Nanobody design against a Mesorhizobium LuxR-type protein

A phenylalanine on a target helix sits at the heart of this site, offering an aromatic ring beside a run of lysine and arginine side chains. The target is an HTH luxR-type domain-containing protein from an unclassified Mesorhizobium, and the binder is a nanobody. Every structure here, and every gain, loss or tie, is computed rather than measured.

Target sequence: MLFAQSTIFGANGCGAETMERPPIEEIPNLSTRERECILWTARGKSSWEMGKILNISENTVNFHMKNVMRKLGAGSRTVAAIKAVSFGILELEEVVTATELSSGDD

Starting nanobody: QVQLQESGGGLVQPGGSLRLSCAASGSISSIDAMGWYRQPPGKQREWVATIDSEGDTDYADSVKGRFAISRDNAKNTVYLQMNDLKPEDTAVYYCNADSKSGESWGQGTQVTVSS

In silico complex, binder last:
């Protein structure tokens, strides 16, 4: 339909596989702080709680989380956390084991 | 420890401009982000702008389009260019840094916008 940029050559024109883009396999690089923020987000901490844990302001946590979501192409913190585990930025064990084993952590 | 020293405050007329500077020293390789806060007379301190080590910036709505934060990596200095200043911009402006040792704060510099 609108893939008719092949006006230069009138080859067979009916090839179904002509405009494939390979999948992007690049893992976004998160800063040390960004990784810390997404880890604690995955563990269920709020921005205020993360600020206390990381010894920075809630506003600075929010700034880092906006960057994480942008870098991961995520529209929510939940999706960002899922993508971080999926890409191997976070190991599922470090998220789940800390939450499940430490009942007094919260 | 990270130490921060602000400069550039002063008295300016409405519509004027001022540039604040914040020089960082000490354990500066550990700084991930720097920013500016301000405390108007009789009010709580409020966030103004942030810049990170990658150069990404963010601004409070009240200053967006009038203020610009930037950094000079060679001087380990962050700047706040303040344009179209209004009386409500009158405040003590504080520099802030986020590092491995936590938040660090400058002593503040007074900005007064007076007609």

Numbering is sequential along each chain and follows no antibody scheme. At the start, the binder's CDR2 covers target Phe63 and reaches Lys66, Arg70 and Lys71, while CDR3 runs past target Arg33 and the loop from Asn55 to Ser57. Each variant is made from, and compared with, the best design so far, called the template.

The first variant changes Asp98 to Glu and Gly102 to Ile in CDR3. Asp98 forms a salt bridge with target Arg33, hydrogen bonds to His64 and rests against Ile56 and Thr60, while Gly102 only grazes Arg33 and Asn55. The variant ranks far worse. It cannot be placed reliably on the target, and either larger side chain could be responsible.

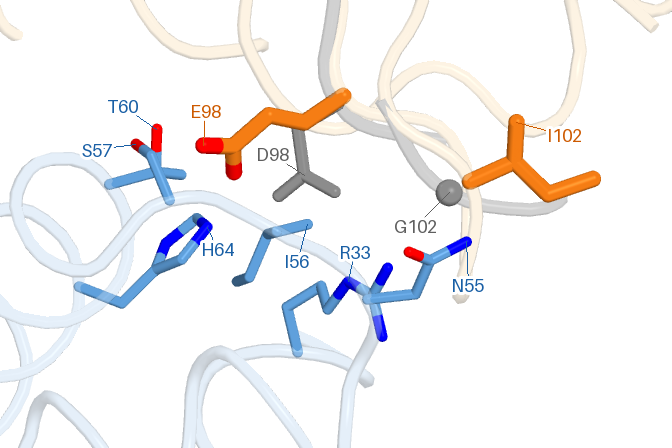
Asp98 to Glu and Gly102 to Ile laid onto the template's pose, with old side chains gray, new ones orange, and target residues including Arg33, Asn55 and His64 blue. The close-ups each come from a single predicted structure, whose polar contacts are dashed; a bond that most other predictions lack is treated as absent in the text.

Asp52 to Asn alters a CDR2 residue that touches target Phe63, hydrogen bonds to Asn67 and lies near the negative charge of Glu34. Computed binding goes up, and this becomes the template. Asn52 keeps the ring contact but loses the hydrogen bond, and binder Asp56 now meets Asn67. Relief of the repulsion from Glu34 probably outweighs the lost bond.

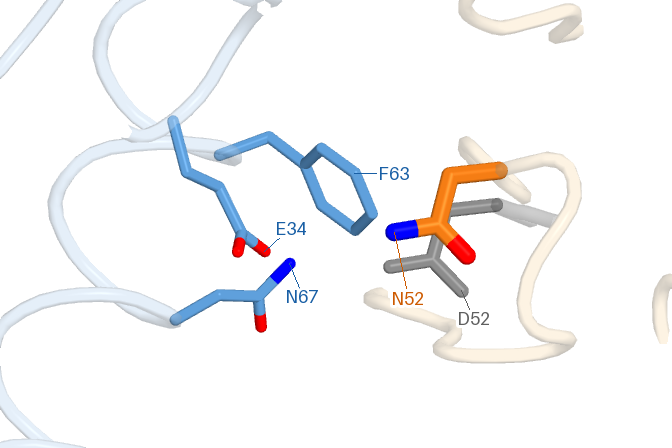
Asp52 to Asn beside target Glu34, Phe63 and Asn67.

Ser99 to Thr and Lys100 to Glu come together in CDR3. Ser99 makes a backbone hydrogen bond to target Arg33, which Lys100 just brushes. The pair ranks better and is carried forward. The contacts are unchanged. A negative charge may suit the surroundings of Arg33 better than a positive one, but neither mutation can be credited separately.

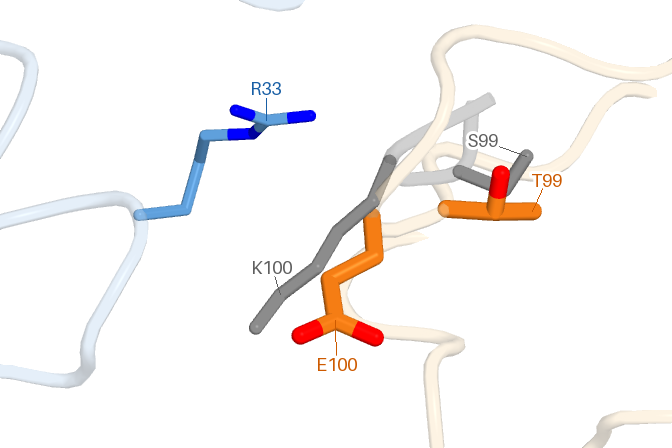
Ser99 to Thr and Lys100 to Glu near target Arg33.

In CDR1, Asp32 to Ser replaces a residue that hydrogen bonds to target Ser31 and leans on Arg33. This variant ranks better and takes over as the template. Ser32 keeps only the Arg33 contact, while binder Glu103 gains hydrogen bonds to target Ser57 and Thr60. The benefit may therefore be indirect, through better seating of CDR3.

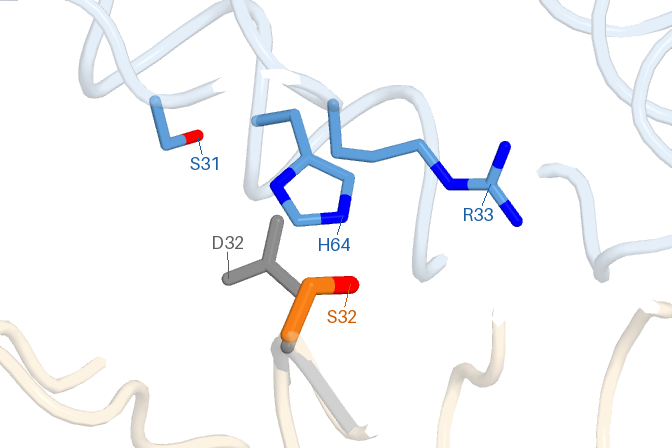
Asp32 to Ser with target Ser31, Arg33 and His64.

Glu54 to His is paired with Gly102 to Ile. Glu54, in CDR2, forms a salt bridge with target Lys71 despite lying near Glu34, and Gly102 skims target Arg33 and Leu54 through Ile56. Computed binding drops sharply, and no dependable pose emerges. Losing the bridge could matter, but its effect cannot be separated from that of the isoleucine.

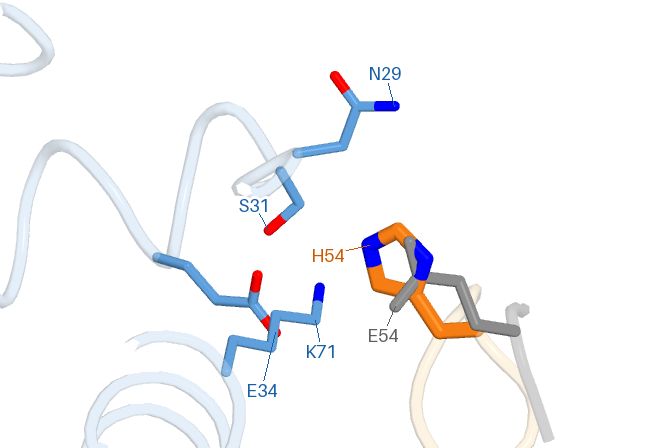
Glu54 to His laid onto the template's pose, near target Glu34 and Lys71.

Another variant combines Asp98 to Ser with Ser101 to Glu. Asp98 links target Arg33 and His64, and Ser101 makes a backbone hydrogen bond to target Asn55. It ranks far worse. Ser98 offers just a hydrogen bond to target Thr60, and although Glu101 retains its bond to Asn55, binder Glu103 loses its own. The vanished Asp98 contacts are a likely cause, though Glu101 may contribute.

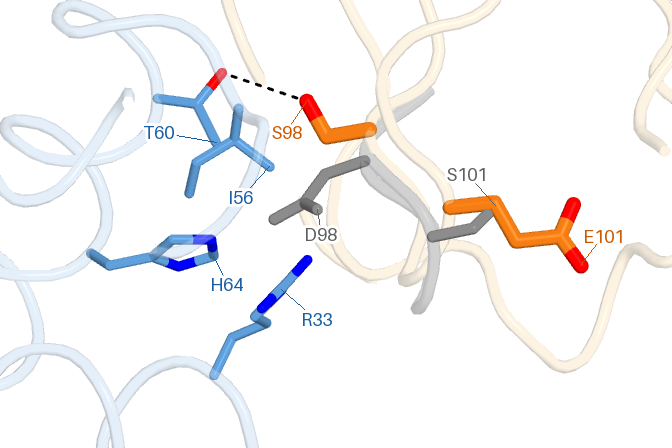
Asp98 to Ser and Ser101 to Glu with target Arg33, Ile56, Thr60 and His64.

Asp56 to Val and Asp58 to Lys both fall in CDR2. Asp56 makes a salt bridge with target Arg70 and touches Asn67, while Asp58 bridges to Lys66 and touches Phe63. The result ranks far worse, with no trustworthy placement. Removing both acids and bringing a lysine toward this basic helix plausibly spoils the charge match.

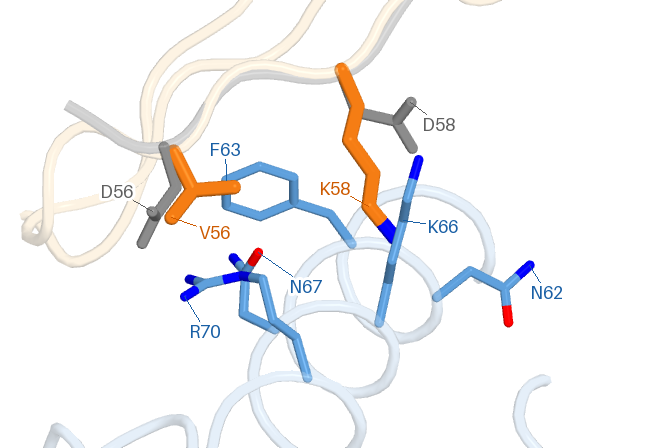
Asp56 to Val and Asp58 to Lys laid onto the template's pose, facing target Phe63, Lys66 and Arg70.

Thr50 to Arg changes a CDR2 residue lying against target Phe63. Computed binding goes down steeply. The arginine still meets the ring and adds hydrogen bonds to target Asn59 and Thr60, but the pose shifts and binder Glu103 loses packing and a hydrogen bond at target Ser57. The long side chain seems to fit only by displacing the nanobody.

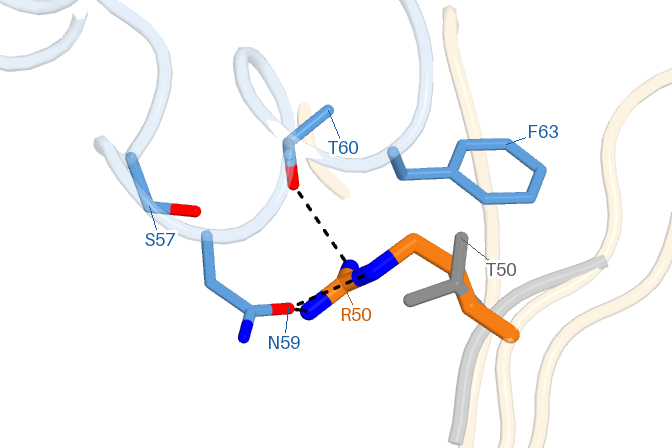
Thr50 to Arg among target Ser57, Asn59, Thr60 and Phe63.

Gly102 to Leu is a single mutation where CDR3 lightly touches target Arg33 and Leu54 through Ile56. It ranks far worse. Leucine makes only glancing contact with Arg33 and Asn55, so the contacts do not explain the size of the drop. Glycine may allow a backbone shape that other residues adopt poorly.

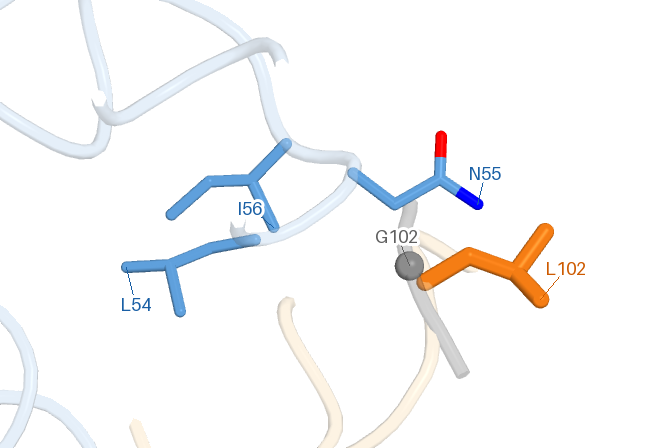
Gly102 to Leu beside target Leu54, Asn55 and Ile56.

Asp98 to Glu, now alone, lengthens the acid that sits among target Arg33, Ile56, Thr60 and His64. Computed binding goes down. Glu98 keeps these partners, but binder Ala33 loses its contact with target Phe63, and Glu103 loses hydrogen bonds to target Asn55 and Ser57. The extra methylene apparently preserves the local chemistry at the expense of the surrounding fit.

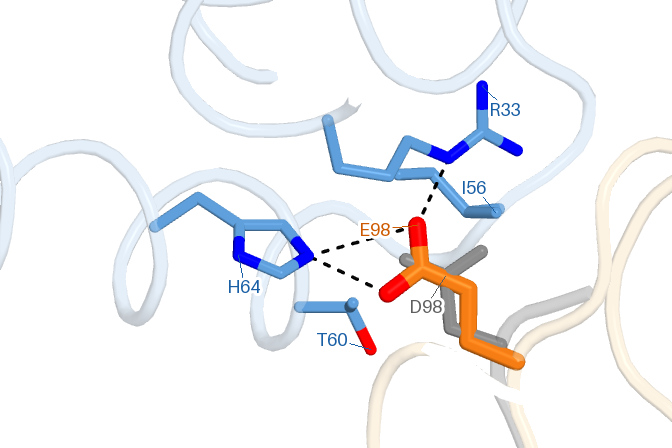
Asp98 to Glu among target Arg33, Ile56, Thr60 and His64.

Asp56 to Trp replaces the acid that pairs with target Arg70, contacts Asn67 and lies near Glu34. The variant ranks worse. Tryptophan lies against Asn67 and Arg70, but neither this nor removing a charge near Glu34 seems to repay the lost salt bridge.

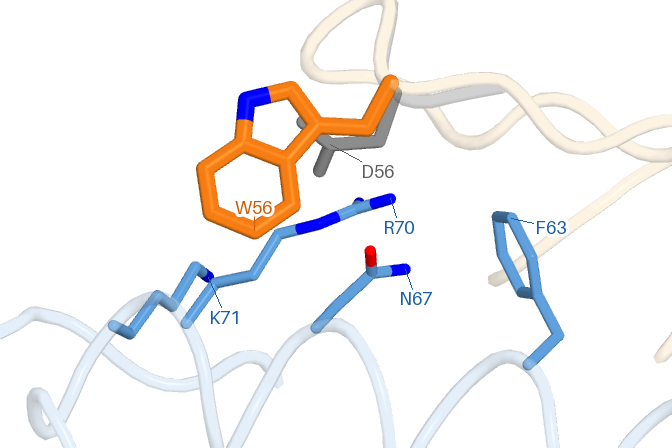
Asp56 to Trp with target Phe63, Asn67, Arg70 and Lys71.

Asp56 to Ile and Asp98 to His change the binder's salt bridge partners for target Arg70 and Arg33, respectively. Together they rank far worse and leave the pose uncertain. Losing an anchor in both CDR2 and CDR3 is a reasonable explanation, though each mutation's share is unknown.

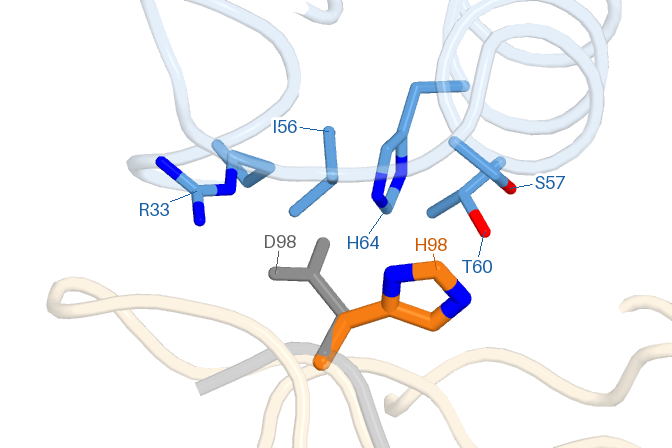
Asp98 to His laid onto the template's pose, near target Arg33, Thr60 and His64.

Gly102 to Asp puts a short acid where the binder skirts target Leu54, Asn55 and Ile56. Computed binding falls a long way, and the model finds no convincing placement. Since an acid and a hydrophobic residue both fare badly, the trouble may be having a side chain here at all.

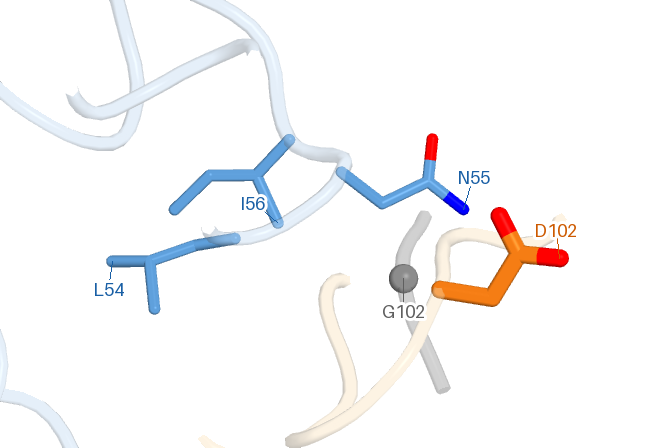
Gly102 to Asp laid onto the template's pose, beside target Leu54, Asn55 and Ile56.

Ala33 to Gln alters the CDR1 residue whose methyl group meets target Phe63. It ranks far worse. There is no reliable pose to inspect, but glutamine is probably too long or too polar for the space beside the ring.

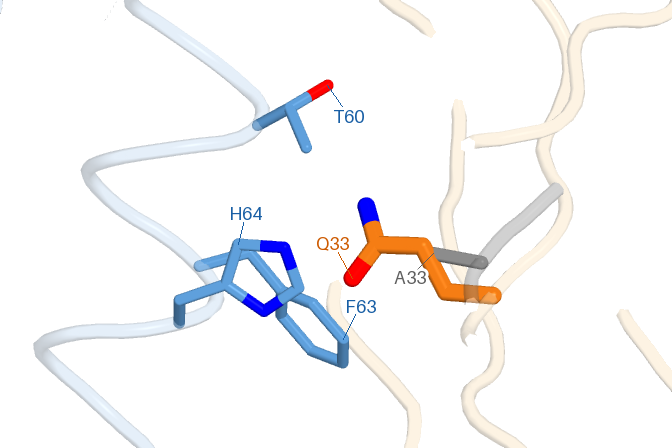
Ala33 to Gln with target Thr60, Phe63 and His64.

Thr57 to Val in CDR2 accompanies Gly102 to Ser. Both old residues make only faint contact, Thr57 with target Phe63 and Gly102 around target Asn55. Computed binding goes down markedly. The new side chains remain peripheral, while binder Glu100 gains a backbone hydrogen bond to target Arg33 and Glu103 loses its bond to Thr60. The result fits a need for glycine at 102, although valine is not tested alone.

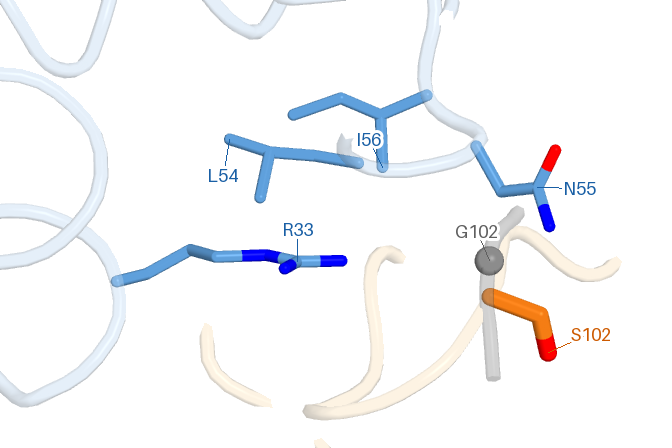
Gly102 to Ser near target Arg33, Leu54, Asn55 and Ile56.

Asp58 to Gln neutralizes the binder residue that touches target Phe63 and pairs with Lys66. It ranks about the same, and the template stays. Gln58 rests against both residues and hydrogen bonds to the Phe63 backbone, which may offset the missing salt bridge.

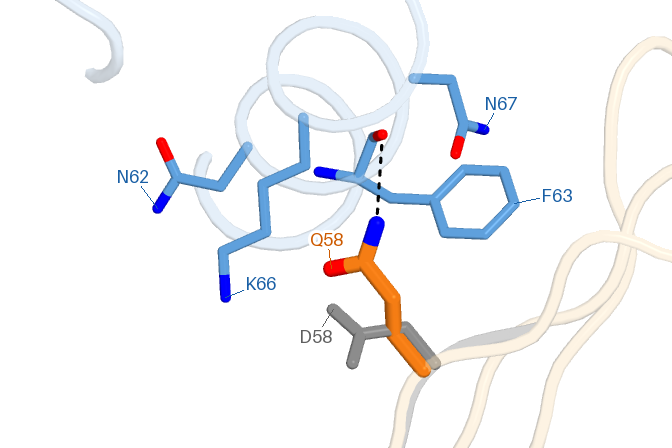
Asp58 to Gln beside target Phe63 and Lys66.

Ser32 to Trp enlarges the CDR1 residue next to target Arg33. Computed binding is essentially unchanged, so Ser32 remains. Tryptophan contacts target Thr32 as well as Arg33, but binder Glu103 loses packing at target Ser57 and hydrogen bonds to Ser57 and Thr60. The gain and the losses may cancel.

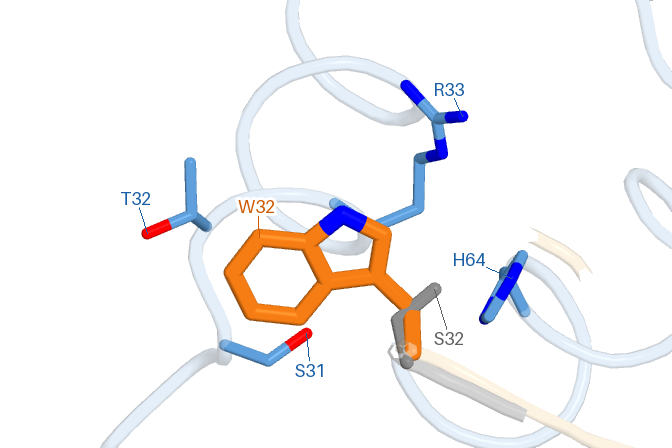
Ser32 to Trp with target Ser31, Thr32 and Arg33.

The best design overall carries Asp32 to Ser, Asp52 to Asn, Ser99 to Thr and Lys100 to Glu. It ranks far better than the start, and its interface is predicted with moderate confidence.

Final nanobody: QVQLQESGGGLVQPGGSLRLSCAASGSISSISAMGWYRQPPGKQREWVATINSEGDTDYADSVKGRFAISRDNAKNTVYLQMNDLKPEDTAVYYCNADTESGESWGQGTQVTVSS

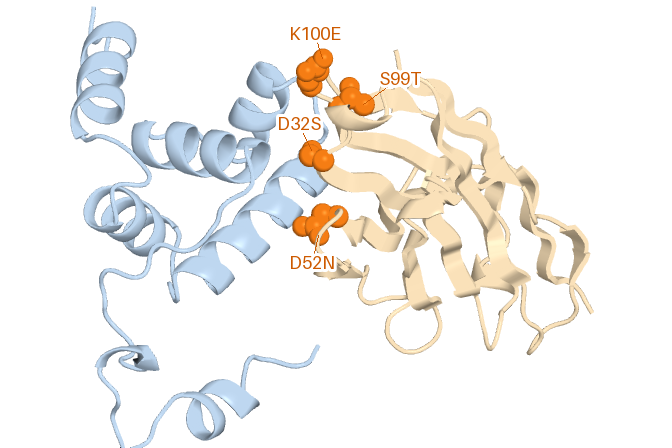
The final complex, with the target pale blue, the binder pale orange and the side chains that differ from the start as orange spheres.

The predictions favor a binder that surrounds target Phe63 with compact side chains, as Ala33, Thr50 and Asn52 do, and meets the target's arginines with acids. Asp98 suits target Arg33 and His64 in both charge and length, and Asp56 suits Arg70. Binder Glu54 pairs with target Lys71 but is never changed alone, while position 58 accepts glutamine. Near target Glu34, a neutral amide at binder position 52 is preferred to an acid.

Along the target loop from Asn55 to Ser57, the predictions favor keeping binder Gly102 and the hydrogen bonds of Glu103, with the untested framework residues Tyr37 and Trp47 meeting target Ser57 and Asn59. They also favor Thr99 with Glu100 as a pair, and serine over aspartate at binder position 32, where tryptophan does about as well as serine. They argue against long side chains at binder positions 33 and 50, replacing Asp56, Asp98 or Gly102, and adding local contacts that loosen CDR3's hold on the target loop.